# Substitutions in a minibinder against a bacterial four-helix bundle

A tryptophan marked one end of the site on this bacterial four-helix bundle protein. From it, a largely hydrophobic strip, edged with charged residues, ran to a tyrosine at the other end.

Target: MLKDLHERVPKFSKQYKYLLGEKMLGCCAECIVLINQISTERENEKRIVYVSEISINISKLLTYVRVANELHQLGKENAYFFLSEKILDILNQTENWKKFLQKR

Starting 83-residue binder: GEEQKEALKEFLELIKELVGKVAEIIFEILFKVFEAKKKSGADDEELEEAVEALFDERFDAVEELVDEIQKAINLLEKIDKSQ

The two are predicted to dock like this:
């Protein structure tokens, strides 16, 4: 299990901290790029693709946050809970937004 | 409608701010990495340590960006549903 591996090889937590930070920011930056692309896109089929890509990046972000939490790399108590709730809310929102566009 | 015009105006201001925040974060990371590299010379281990020490700042940035991303999506979704 991931927790058992982390306890047996503490060096991994420091290496993963560097990697996870870059991955999480990357997901956020990609979402911002996609949001900007949607703002100038009038074709509904292309908008659906961009919203789907946002959902993918939000799901990746959630996974990286979960990994960071399992490796105890989140420095604030309860940081995982609050951030994961925000991320899940966005994921649900983008899925509903996608369904709206598909029915339009 | 008037509501759609207000949402578009808010979105345009928000996306400009958000792009600026991303650029600022990237610049700060590059600047801190550059300073660490200048101090360490070519020591990749010292560079990795400096970037690792930035993790808490990056996590705070991620939290802020998540909030701003949600605001931007809310505005775009509102515009879509008003059309």
């Amino acid at each position: 299990m991931l927790k058992d591996l982390h306890e047996r090889v503490p060096k991994f937590s420091k290496q993963y901290k560097y990697l996870l930070g870059e991955k999480m920011l990357g997901c956020c930056a990609e979402c911002i790029v996609l949001i900007n692309q949607i703002s100038t896109e009038r074709e509904n089929e292309k908008r659906i693709v961009y919203v789907s890509e946002i959902s993918i990046n939000i799901s990746k972000l959630l996974t990286y946050v979960r990994v960071a939490n399992e490796l105890h790399q989140l420095g604030k108590e309860n940081a995982y809970f609050f951030l994961s709730e925000k991320i899940l809310d966005i994921l649900n929102q983008t899925e509903n937004w996608k369904k709206f566009l598909q029915k339009r | 409608g008037e509501e759609q015009k207000e949402a578009l105006k808010e979105f345009l201001e928000l996306i400009k701010e958000l792009v600026g925040k991303v650029a600022e974060i990237i610049f700060e990371i590059l600047f801190k990495v550059f300073e660490a590299k200048k101090k360490s010379g070519a020591d990749d281990e010292e560079l990795e340590e400096a970037v690792e020490a930035l993790f808490d700042e990056r996590f705070d940035a991620v939290e802020e960006l998540v909030d701003e991303i949600q605001k931007a999506i809310n505005l775009l979704e509102k515009i879509d549903k008003s059309q």

The binder's helix 2 lay along the strip from target Y18 to W97, with helix 1 alongside. All structures and outcomes here were computed by evaluating predicted interfaces; none was measured. Substitutions always refer to the binder.

## E63→L + L76→H

This mutant came out far behind the start in the prediction. It had no reliable placement on the target. On helix 2, E63 had touched target L83, and L76 had rested against I38, S39 and W97. Polar histidine may have suited that mostly nonpolar patch poorly, though neither substitution was tested alone.

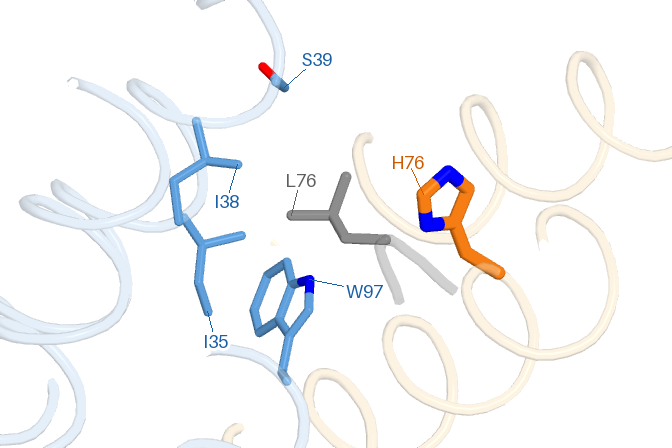
L76→H overlaid on the earlier pose near target I38 and W97, with the old side chain gray, the new orange and target residues blue. The close-ups each come from a single predicted structure, whose polar contacts are dashed; the text counts only contacts that most of the models share.

## I69→F + E77→W

The pair scored far below the start. Midway along helix 2, F69 kept target C28 and I32 but exchanged I35 for C31. W77 lay against target N96, W97 and F100, giving up glutamate's hydrogen bond to Q93. Binder I73 also lost I35 and Q93, suggesting that the rings disturbed nearby packing.

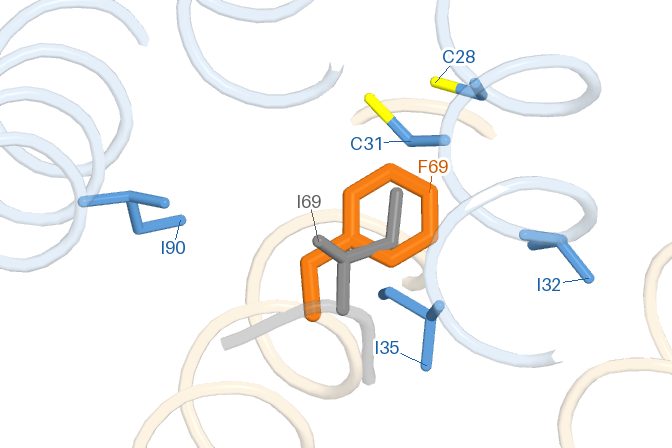
I69→F with target C28, C31, I32 and I35.

## F59→V + N74→S

By the model, this mutant was more likely to bind, and it became the running best. F59 had contacted target A79 and L83, whereas valine only grazed M24. Serine preserved asparagine's hydrogen bond to target Q93. The contacts offered no clear reason for the gain.

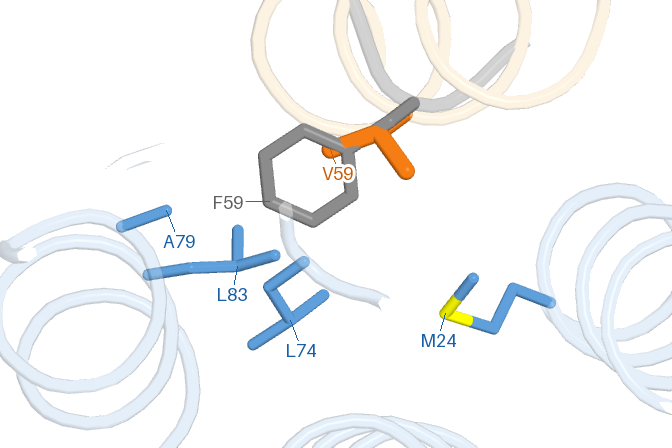
F59→V with target M24, A79 and L83.

## V66→A + I73→A

The double alanine mutant fell far behind in the prediction, with no dependable pose. V66 had met target L83, K86 and I87, while I73 had spanned I35, Q93 and W97. Trimming both to methyl groups probably hollowed out the interface.

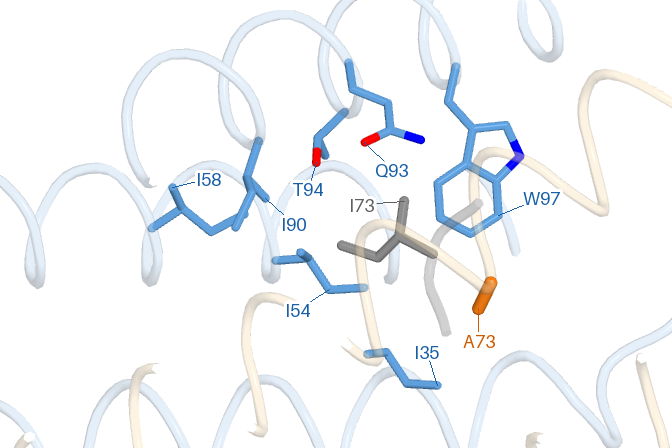
I73→A overlaid on the earlier pose near target I35, Q93 and W97.

## E52→Q + V59→A + D67→E

These three scored far below the running best, and the binding mode became uncertain. E52 and D67 had formed salt bridges with target K17 and K86, and V59 had brushed M24. Neutralizing one acid and lengthening the other may have upset both pairings.

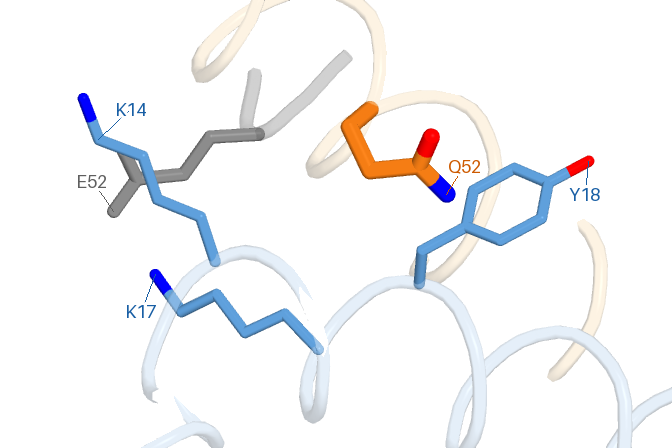
E52→Q overlaid on the earlier pose near target K14, K17 and Y18.

## V51→A + F55→Y + E77→D

The model rated this mutant less likely to bind. A51 still touched target Y18. Y55 hydrogen-bonded to the target's Q73 backbone but left M24, and the shorter D77 kept W97 without bonding to Q93. The new polar contact apparently did not offset the losses.

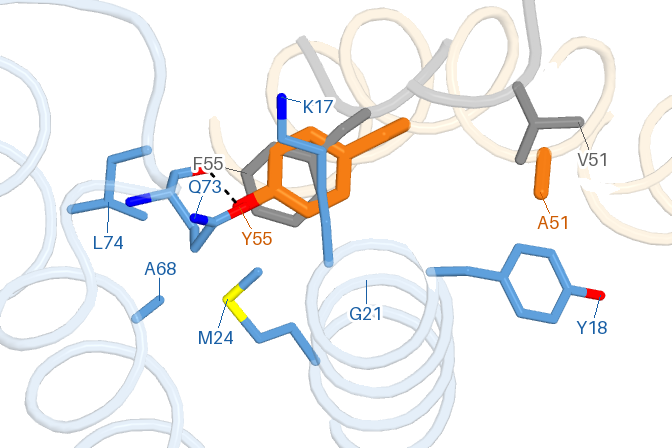
F55→Y and V51→A with target Y18, M24 and Q73.

## V19→Q + D56→E + R58→I

This set came out ahead in the prediction and was carried forward. Position 19, on helix 1, remained peripheral, and 56 had no stable target contact. I58 gave up arginine's salt bridge to target E22 and its contacts with Y18, but retained G21 and L25. A compact hydrophobic side chain plausibly suited that nonpolar surface, although its contribution was not isolated.

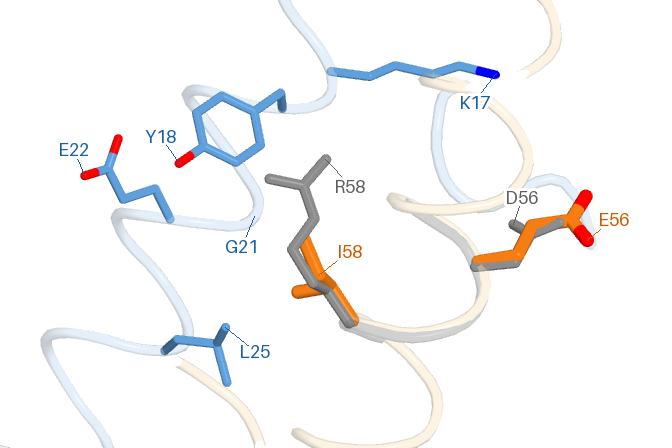
R58→I and D56→E with target Y18, G21, E22 and L25.

## V33→Y + E48→Q

Scoring above the running best, this mutant replaced it. Helix 1 position 33 still met target Y18, and helix 2 position 48 still met K14. Binder V62 gained target L61. The larger ring may have covered Y18 better, but the contacts left the cause open.

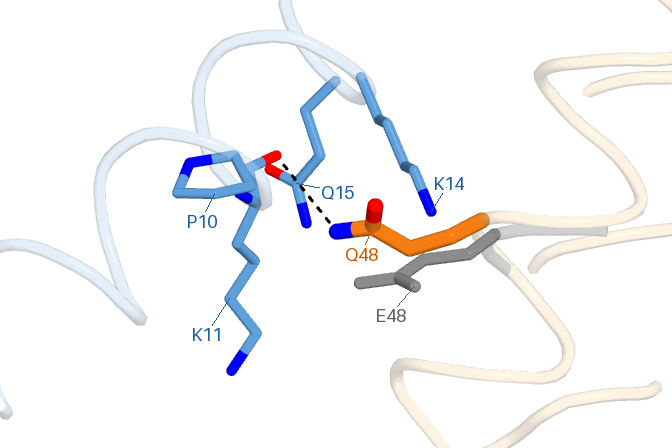
E48→Q with target K11, K14 and Q15.

## L18→K + E77→N

Binding was far less likely for this pair, by the model. On helix 1, L18 had leaned on target I32; lysine made no lasting contact, and binder V22 lost I32 too. N77 kept target W97 but not the Q93 hydrogen bond. A charge beside the hydrophobic strip was a plausible liability.

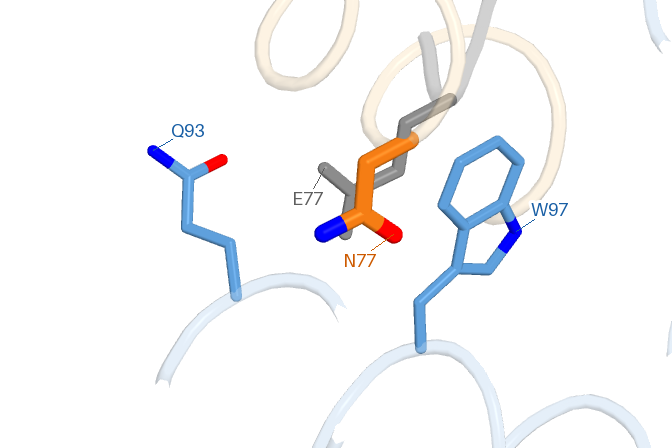
E77→N with target Q93 and W97.

## I26→V + I58→L

These conservative substitutions scored below the running best. Shortening helix 1 position 26 nearly removed its contact with target L25. L58 kept G21 and L25 and added Y18, while binder V62 lost target L61. The fit around L25 seemed sensitive to side-chain shape.

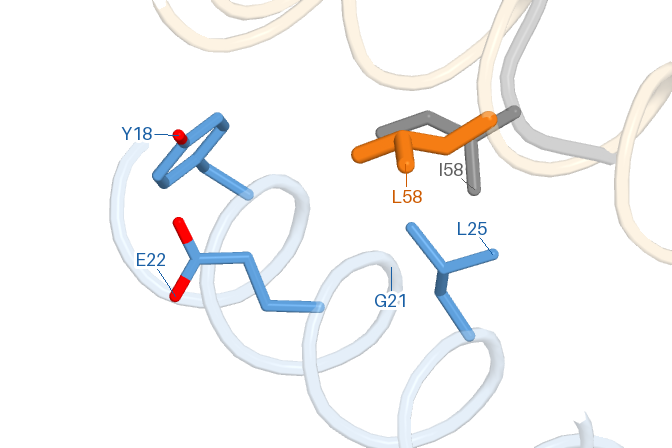
I58→L with target Y18, G21 and L25.

## E63→R + S74→H

The mutant came out about level in the prediction and was not kept. R63 touched target L83 as glutamate had, presumably through its hydrocarbon stem. H74 traded the Q93 hydrogen bond for a glancing contact. Both positions appeared tolerant, unless their effects cancelled.

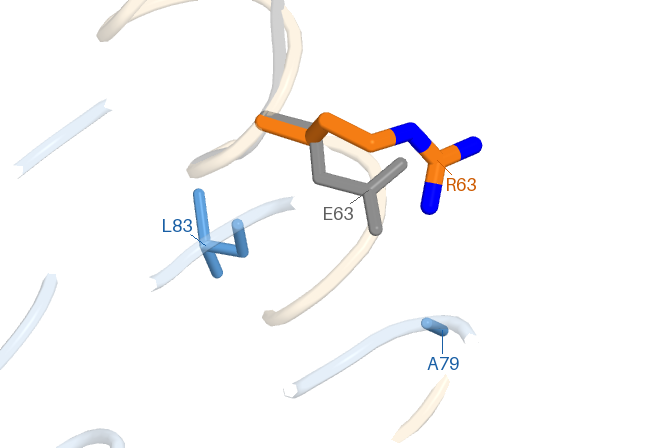
E63→R with target A79 and L83.

## V51→L + V66→L + Q70→F

This trio scored about the same as the running best, which stayed. L51 added target K14 and Q15, and L66 added L61, I87 and I90. F70 lost glutamine's hydrogen bond to K86 but gained D89 and Q93, including a backbone hydrogen bond. Elsewhere, I58 left target L25 and E77 lost its Q93 bond, perhaps offsetting the extra packing.

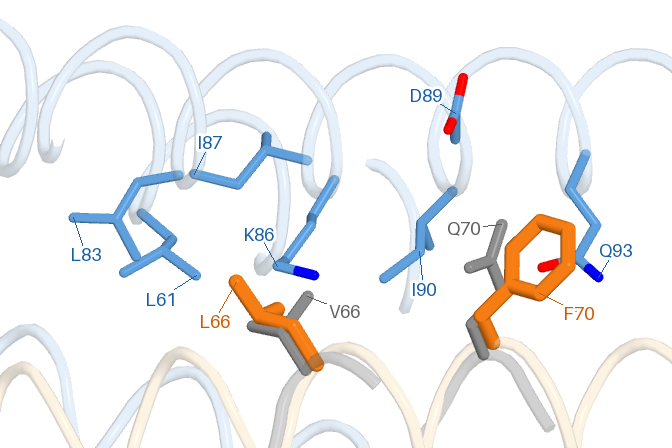
V66→L and Q70→F with target L61, K86, I90 and Q93.

## V22→Y + V66→L + E77→P

The prediction put this mutant behind. Y22 on helix 1 added target L25, and L66 again extended its reach. P77 still touched W97, but positions 74 and 77 both lost their Q93 hydrogen bonds, and I73 left W97. Proline, lacking a backbone NH, may have distorted this end of helix 2.

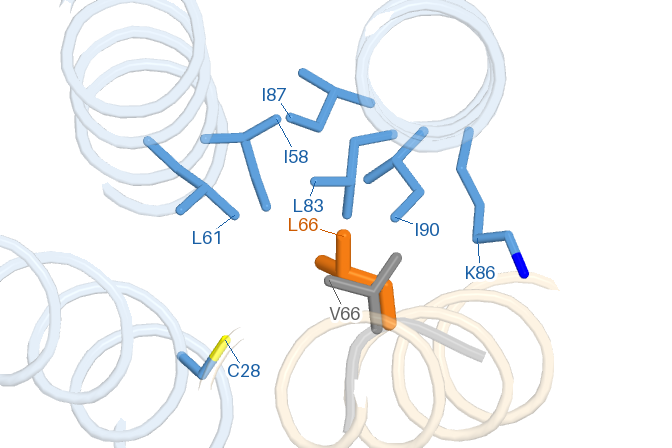
V66→L with target L61, K86, I87 and I90.

## L18→F + E52→R

This pair scored far below the running best. F18 maintained the contact with target I32. E52 had only skimmed target K17, but arginine placed a positive charge close to that lysine. Repulsion was a likely contributor, though the bulkier ring could not be excluded.

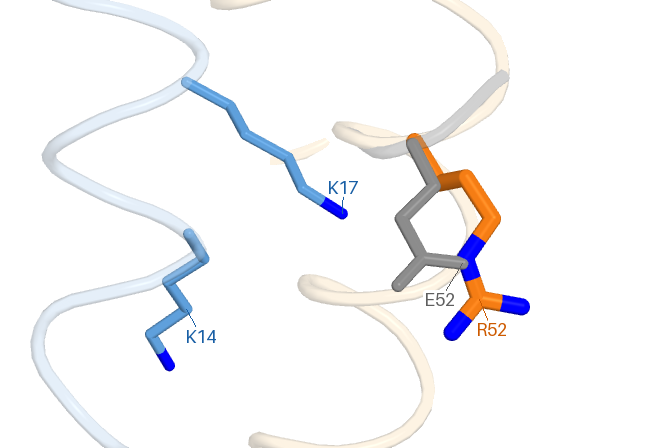
E52→R with target K14 and K17.

## F55→Y + Q70→L + A72→I

By the model, this combination was less likely to bind. Y55 hydrogen-bonded to target Y80 but lost M24 and A68. L70 kept I90 without the K86 bond, and I72 touched I35 as alanine had. Both Y55 mutants lost M24, hinting that the hydroxyl pulled the ring off its hydrophobic seat.

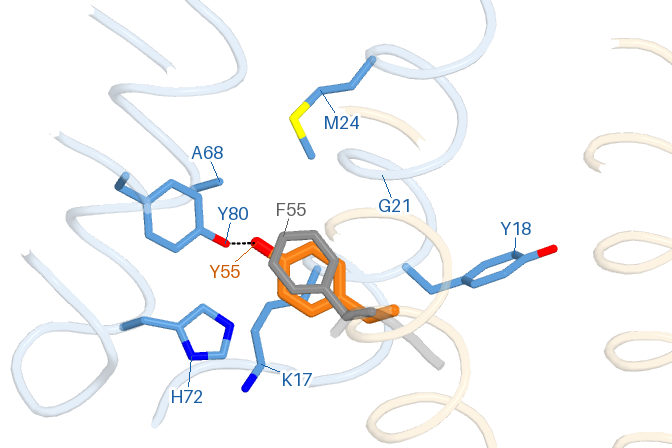
F55→Y with target M24, A68 and Y80.

## I15→M + Y33→M + S74→Q

Here the mutant came out behind in the prediction. The helix 1 methionines kept the same target partners: I35 and N36 for M15, Y18 for M33. Q74 lost the Q93 hydrogen bond, but so had H74 without a net penalty. Flexible methionines may have packed less snugly, as binder V62 also left target L61.

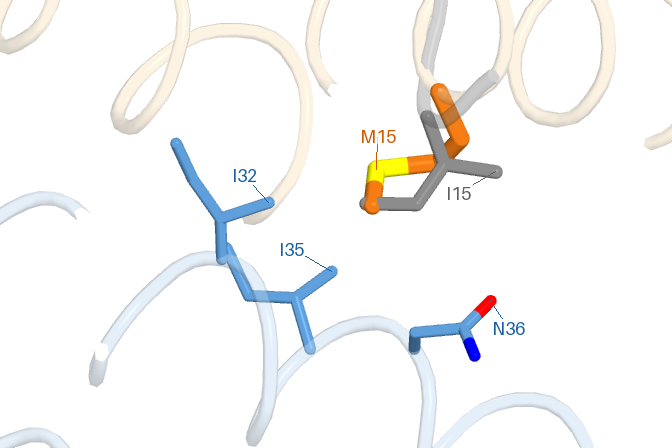
I15→M with target I32, I35 and N36.

## The overall best and what the predictions favored

The best design carried V19→Q + V33→Y + E48→Q + D56→E + R58→I + F59→V + N74→S. It scored far above the start, with a confidently predicted interface.

Final sequence: GEEQKEALKEFLELIKELQGKVAEIIFEILFKYFEAKKKSGADDEELQEAVEALFEEIVDAVEELVDEIQKAISLLEKIDKSQ

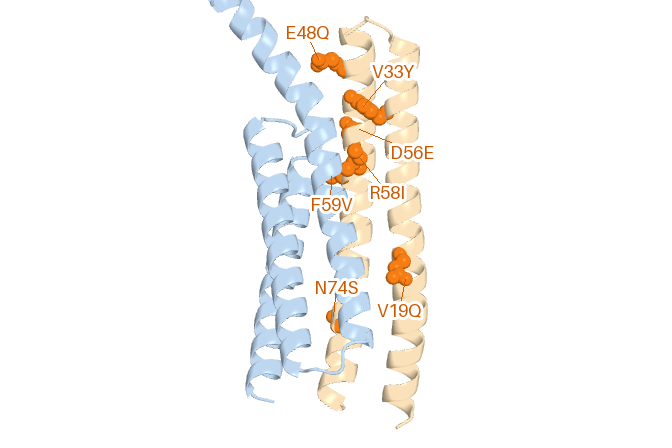
The final complex, with the target pale blue, the binder pale orange and side chains differing from the start as orange spheres.

Because substitutions came in groups, individual preferences remained inferences. The predictions favored continuous hydrophobic packing, mostly from aliphatic side chains: binder I26 and I58 on target L25, V62 and V66 in the middle, L18 and I69 on I32, and I73 and L76 between I35 and W97. Aromatics suited one end, with binder F55 on target M24 and Y33 on Y18.

At the edges, they favored acids facing the target's positive residues: binder E52 near K17, D67 with K86 and D80 with R47. Glutamate was preferred at 77, where it touched target W97 and bonded to Q93. Every mutant replacing it fell behind, although that bond was once lost at no net cost.

The changes to avoid, by the model, were paired alanines at 66 and 73, polar or charged residues at 18 and 76, tyrosine at 55, proline at 77 and a positive charge beside target K17. Extra bulk alone was no guide to a better predicted fit.